# A minibinder against queuine tRNA-ribosyltransferase

Our target was queuine tRNA-ribosyltransferase from Gammaproteobacteria, an enzyme that exchanges a base in the anticodon of certain tRNAs. The site was a largely hydrophobic helical surface, bordered by short strands, loops and a few charged side chains.

The target sequence, possibly a single domain, was: MFDCVMPTRNARNGHLFVTDGVVKIRNAKHKSDTATLDAECDCYTCRNYSRAYLHHLDRCNEILGARLNTIHNLRYYQRLMAGLRKAIEEGKLESFVADFLPTSGRTVPPLNVD

We started from this 86-residue helical binder: DELERLMKKLSRLMPSKKLKRLLKRLLNLIKKNASAKKMTRALFRFVRFIARQKRQGKMSKESIDVAAEILAISMMKIPMKMHDEQ

Backbone model:
């Protein structure tokens, strides 16, 4: 059973998962931030909208804002799931997890040799 | 709740006392919002167990999918404070 409750619940609350943590889009520091939500992400939201715009939509309670947040969080989850599944199948799980964690490699040495 | 359901499912797919202990430890640390260091250590013990099971040919496609989801949820909970290591 696959359950997407956490990504969508966080999206509805304005909490967006990005490469370097969680963006709380309601925070006023995003009001004029013209950067994309996550430079590493290829979803519709990241390609087309800035953090400032998402902040504005959230402040105005626009339905589009919640939808754009959801698109991003689901893509983030899908990318992570696909990467983990592939890493397990290919015997590269330890290195994948070490590379993905936002803290520097204090827990696992950098991967990999042929 | 969501994580707990997945962990019970993996335990049914892969019966092992060691797996149950690793999952219980990881779940407890996440529930009490333990330090990132403690959660990461428990996560990697689970990671190494899964890698070993896969190398030994002991994982079905379904168990791989469930393990991946447990890892995804756990990892998303750990890195939420990447600038604040404790």
């Amino acid at each position: 059973m696959f359950d997407c409750v956490m990504p969508t619940r966080n999206a509805r609350n304005g909490h967006l998962f990005v490469t370097d943590g969680v963006v709380k889009i309601r925070n006023a520091k995003h009001k004029s931030d013209t950067a994309t939500l996550d430079a590493e992400c290829d979803c519709y939201t990241c390609r087309n909208y800035s953090r400032a715009y998402l902040h504005h939509l959230d402040r105005c309670n626009e339905i589009l804002g919640a939808r754009l947040n959801t698109i991003h969080n689901l893509r983030y989850y899908q990318r992570l799931m696909a990467g983990l599944r592939k890493a397990i199948e290919e015997g590269k799980l330890e290195s994948f997890v070490a590379d993905f964690l936002p803290t520097s490699g204090r827990t696992v040495p950098p991967l990999n040799v042929d | 709740d969501e994580l707990e359901r997945l962990m019970k499912k993996l335990s049914r797919l892969m019966p092992s006392k060691k797996l149950k202990r690793l999952l219980k430890r990881l779940l407890n640390l996440i529930k009490k919002n333990a330090s990132a260091k403690k959660m990461t250590r428990a996560l990697f013990r689970f990671v190494r167990f899964i890698a070993r099971q896969k190398r030994q040919g002991k994982m079905s496609k379904e168990s791989i999918d469930v393990a991946a989801e447990i890892l995804a949820i756990s990892m998303m909970k750990i890195p939420m404070k990447m600038h604040d290591e404790q």

Nothing here was measured for binding; every structure and outcome came from a predictive model.

The binder's helix 3 lay against the target's I88, L93 and V97, while helix 4 ran past the target's L84, M81 and L80 toward F17. Each variant was built on the best design so far, the baseline, and compared with it. Swaps always refer to binder residues.

## Helix 3 and the surface around L93

We began with T40->S/K54->Y, which was predicted to be harmless, though no improvement. Binder position 40 only grazed the target's L101 with either side chain. At binder position 54, tyrosine rested on the target's I88 and E89, just as lysine had.

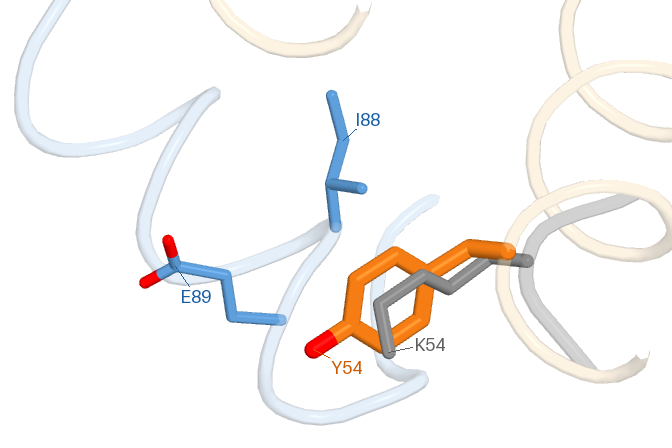
K54->Y beside the target's I88 and E89, with the old side chain gray, the new one orange and target residues blue. In every panel, a dashed line is a polar contact in that particular model; the text goes by what most predictions agree on, which may be fewer bonds.

K54->D alone also left the score about level. The short, acidic side chain kept the target's I88 but lost E89, and a few helix 4 contacts rearranged. Evidently this position did not need a positive charge.

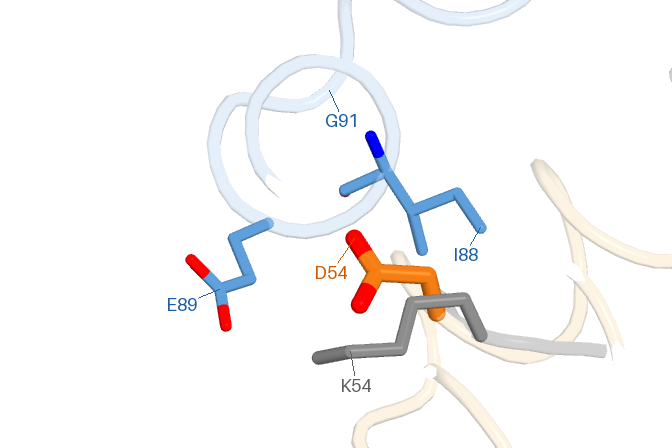
K54->D with the target's I88, E89 and G91.

V47->I/E85->Q made no real difference by the score. Isoleucine, one carbon larger than valine, met the same target residues, L93, E94 and V97. Binder position 85 had no lasting contact before or after.

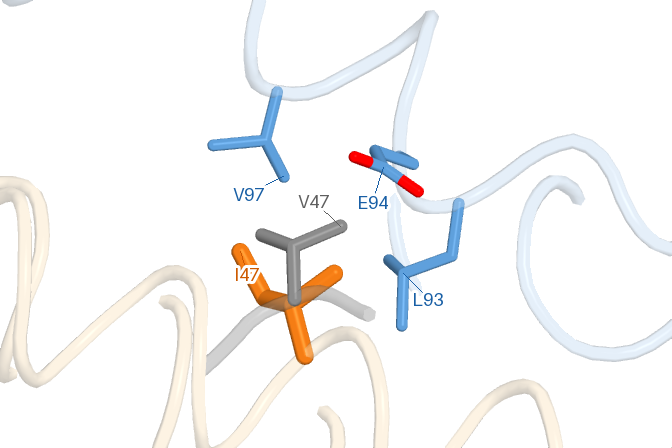
V47->I with the target's L93, E94 and V97.

F44->W/I70->V was superior by the score. The binder's phenylalanine had covered the target's V97, A98 and L101; tryptophan kept the first two and traded L101 for E94 and L111. The binder shifted, bringing its A68 against the target's R85, and its A72 and I73 against Y77. The broader ring was a plausible cause, since binder position 70 made no stable contact, but neither swap was tested alone. Both entered the baseline.

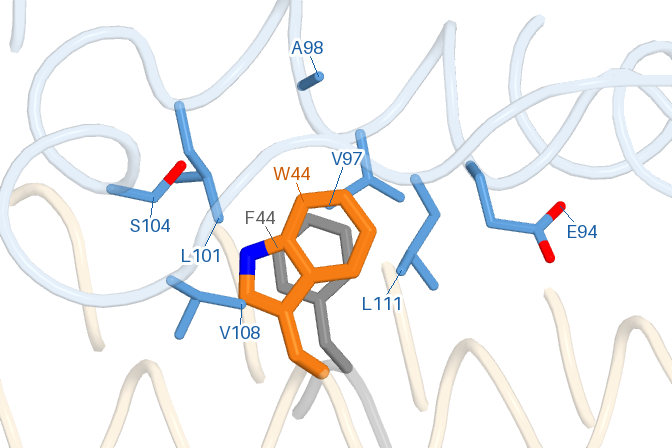
F44->W among target residues including E94, V97, A98, L101 and L111.

## Helix 2 and the flanks of the interface

K18->L/L22->Q was predicted to be neutral. Both positions lay on the binder's helix 2, away from the target, and the swaps brought neither into contact.

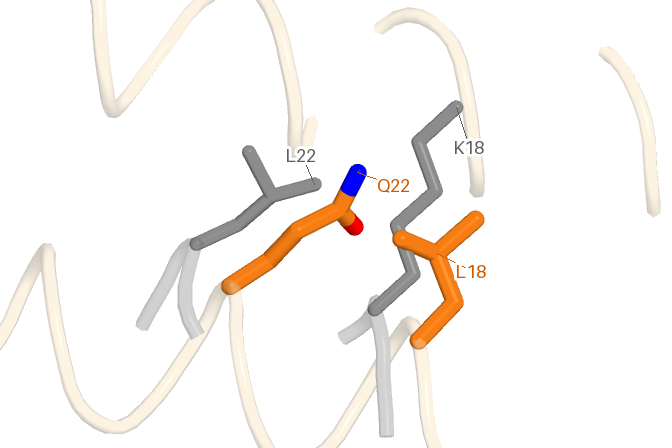
K18->L/L22->Q, with no target residue near enough to draw.

With I50->Y/M75->Y, the design was neither superior nor inferior. The binder's Y50 kept the target's I88 but lost L93, and its Y75 left L84 and V97 to sit on F100 and L101. The pose moved, and the binder's R55 gained a salt bridge to the target's E94. The new contacts may have offset the lost ones.

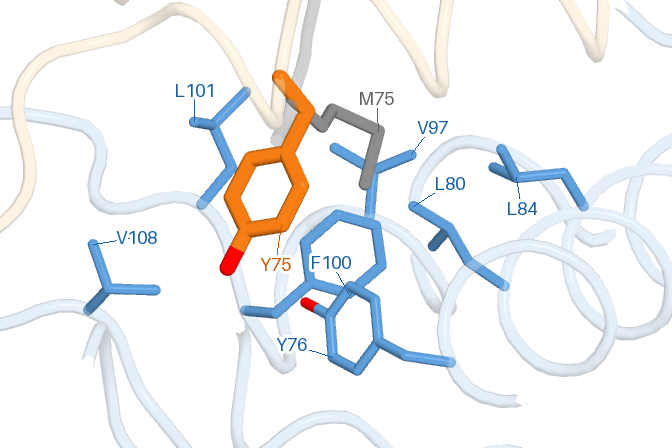
M75->Y among target residues including L84, V97, F100 and L101.

The score likewise held steady for A51->R/E69->N. On helix 3, arginine formed a salt bridge with the target's E94, which alanine had only brushed. On helix 4, asparagine removed a negative charge near the target's D3 and hydrogen-bonded to Y77. Both looked chemically sensible, but exposed polar contacts compete with water, which may explain the lack of gain.

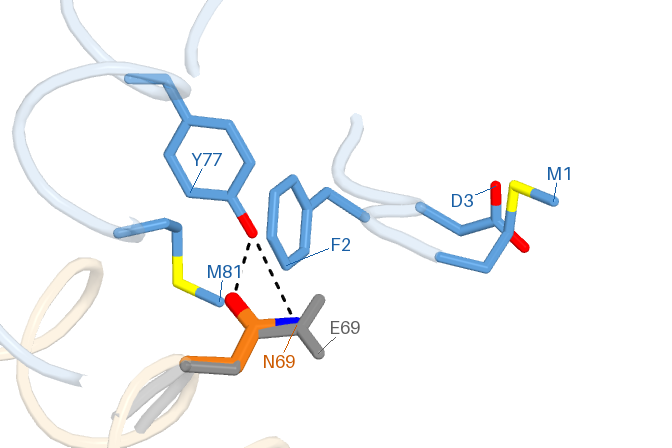
E69->N with the target's M1, F2, D3, Y77 and M81.

T40->D was predicted to be harmless. The binder's threonine had skimmed the target's T107, and aspartate skimmed L101 instead. This peripheral position probably left the charge in solvent.

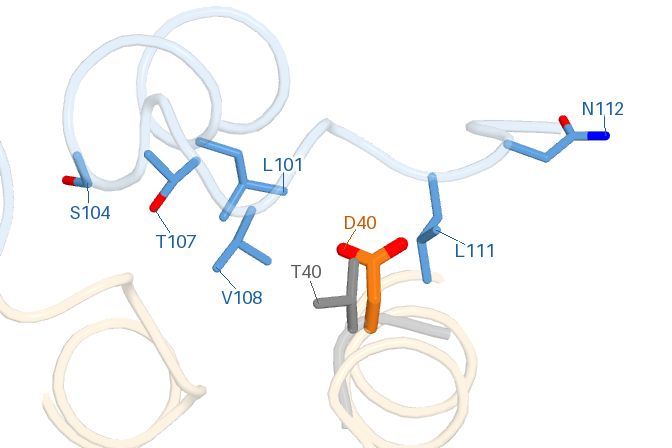
T40->D near target residues including L101, S104 and T107.

## Helix 4 and the surface around M81

I64->V/E69->H scored on a par with the baseline. The binder's smaller valine still reached the target's I88 and E89. Histidine kept the target's M81, added packing against F2 and Y77, and hydrogen-bonded to Y77. A richer set of contacts did not yield a better prediction.

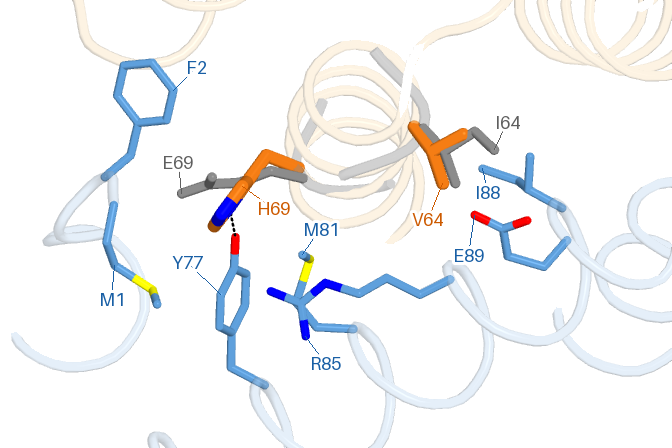
I64->V/E69->H with target residues including F2, Y77, M81, I88 and E89.

E69->Q/M76->E was inferior by the score. The binder's Q69 stayed on the target's M81 and added F2. The binder's M76 had nestled among the target's M6, F17, Y76, Y77 and L80; glutamate kept only L80 from that packing, while hydrogen-bonding to Y76 and forming a salt bridge with R106. Since position 69 tolerated other swaps, the likelier culprit was a charge replacing methionine in a hydrophobic pocket, although no variant isolated it.

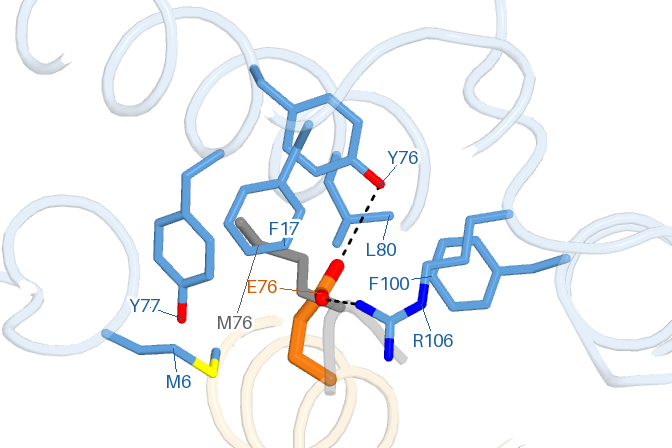
M76->E with target residues including M6, F17, Y76, Y77, L80 and R106.

For E2->Y/E69->K, the prediction was essentially unchanged. Both binder glutamates, one on helix 1 and one on helix 4, had sat near the target's acidic D3. Tyrosine still touched D3, lysine still touched M81, and the pose shifted. Removing both like-charge pairings brought no net benefit, suggesting that they had cost little.

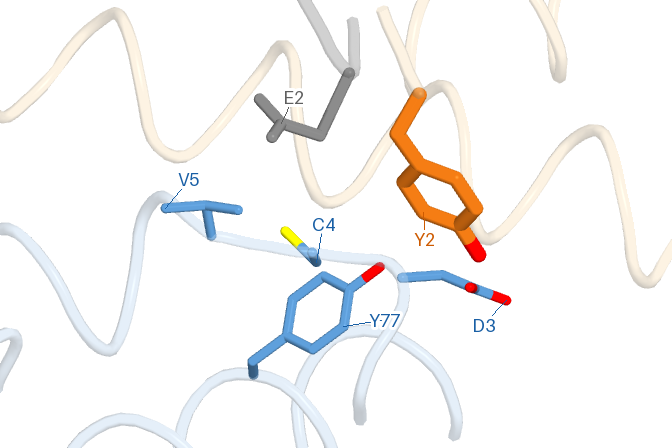
E2->Y with the target's D3, C4, V5 and Y77.

A68->V came out even by the score. Valine met the target's M81, L84 and R85, as alanine had, while the binder's K54 and I64 lost the target's E89 and its E69 lost M81. The extra bulk seemed to fit at the expense of nearby contacts.

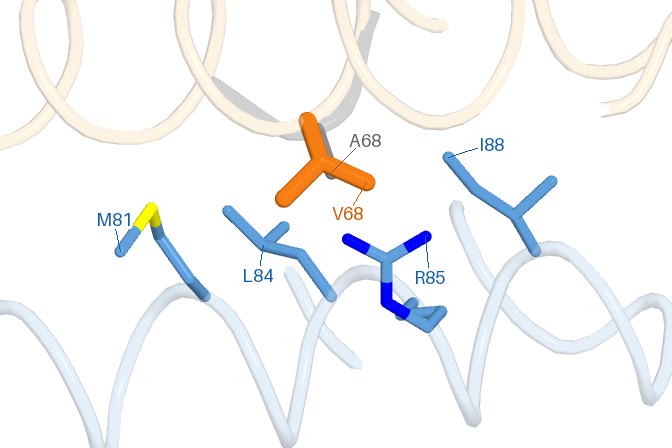
A68->V with the target's M81, L84, R85 and I88.

R55->F/L71->D was predicted to be severely harmful. The model could no longer place the binder reliably, so there were no new contacts to read. The binder's R55 had only grazed the target's E94, whereas its L71 had lain against L84 and L93. Burying an aspartate between two leucines would be costly and was the more likely cause, but the swaps were not separated.

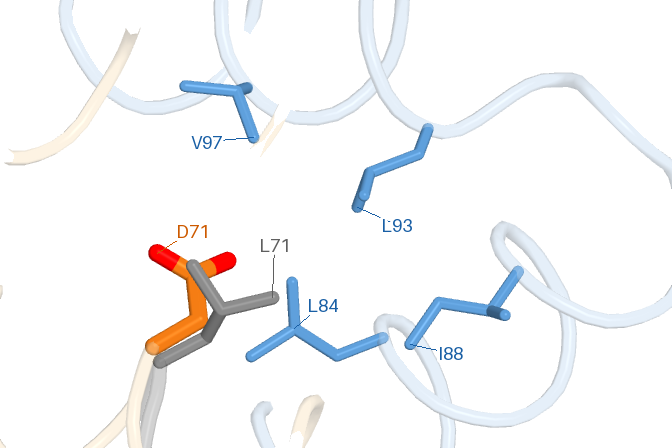
L71->D, laid onto the earlier design's pose, with the target's L84, I88, L93 and V97.

## The edges near V108 and V22

R41->L had no appreciable effect on the score. On the binder's helix 3, arginine had been marginally in touch with the target's V108, and leucine found no regular partner. There was apparently little here to lose.

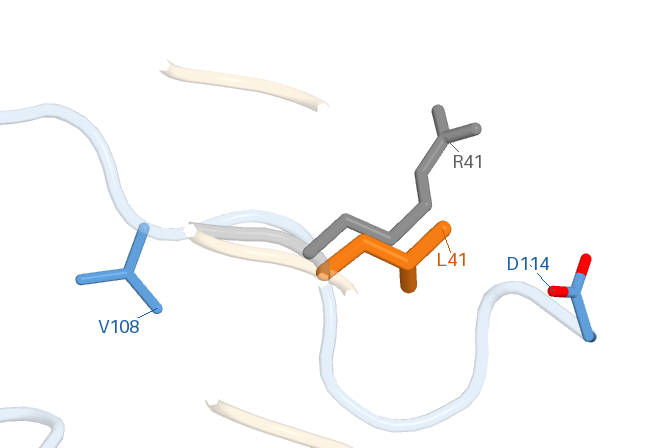
R41->L with the target's V108 and D114.

R41->I/M80->L was predicted to be harmless too. Isoleucine at binder position 41 made no persistent contact. On helix 4, the binder's M80 had rested on the target's V22, and leucine gave that up, so the contact seemed dispensable in this baseline.

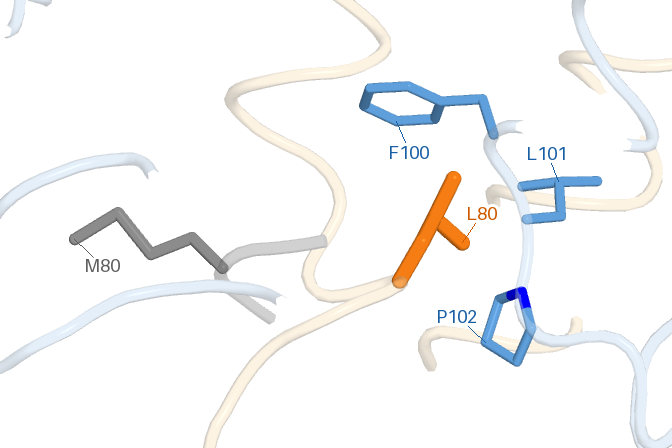
M80->L, with the old binder laid onto the new pose, beside the target's F100, L101 and P102.

P79->K was far superior by the score. The binder's proline, in helix 4, had made no sustained contact. Lysine hydrogen-bonded to the backbone of the target's V18 and T19 and to Y76, and packed against G21 and F100. Its long carbon chain and terminal amine suited a spot with both nonpolar surface and oxygen acceptors. The binder shifted as well: its I78 and M82 reached the target's L101, and its R55 paired with E94. Removing proline, which strains helices, may also have helped. This swap was kept.

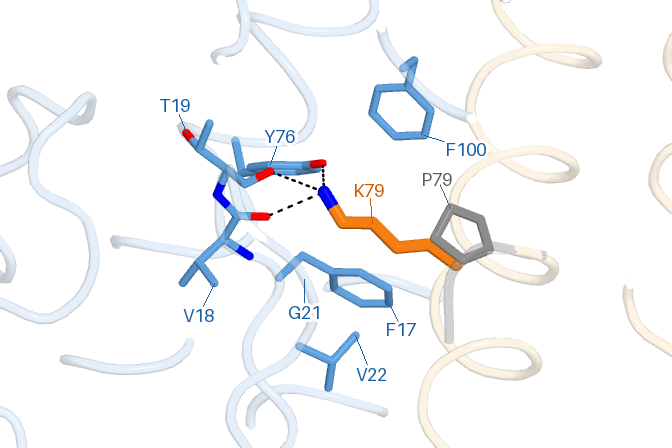
P79->K with the target's F17, V18, T19, G21, V22, Y76 and F100.

## The interface as a whole

The best design carried F44->W/I70->V/P79->K. It was far superior to the start by the score, and its interface was predicted with confidence.

Its sequence was: DELERLMKKLSRLMPSKKLKRLLKRLLNLIKKNASAKKMTRALWRFVRFIARQKRQGKMSKESIDVAAEVLAISMMKIKMKMHDEQ

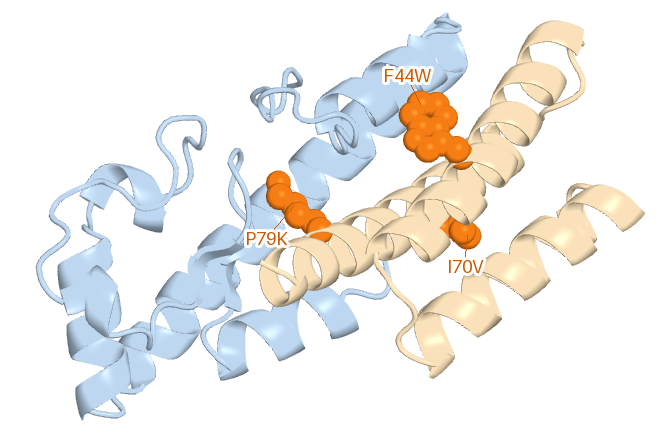
The final complex, with the target pale blue, the binder pale orange and side chains that differ from the start as orange spheres.

The predictions favored a hydrophobic core with a polar anchor beside it. The clearest preference was lysine over proline at binder position 79, reaching the target's V18–T19 backbone and Y76. Tryptophan at binder position 44, over the target's V97 and A98, was favored in combination with V70.

In the core, the favored designs kept the binder's L71 against the target's L84 and L93, and its M76 in the pocket around F17, Y77 and L80. The predictions argued against acids at these two positions, although each was tried only alongside another swap. Binder positions 47, 50, 64, 68 and 75 supplied further packing and accepted the other nonpolar or aromatic side chains tried.

Binder positions 40, 41, 54 and 69 were permissive, and adding salt bridges or relieving like charges at the rim brought no predicted gain. The modelled preference was to keep the core nonpolar and to put a long hydrogen-bond donor where the target's backbone could receive it.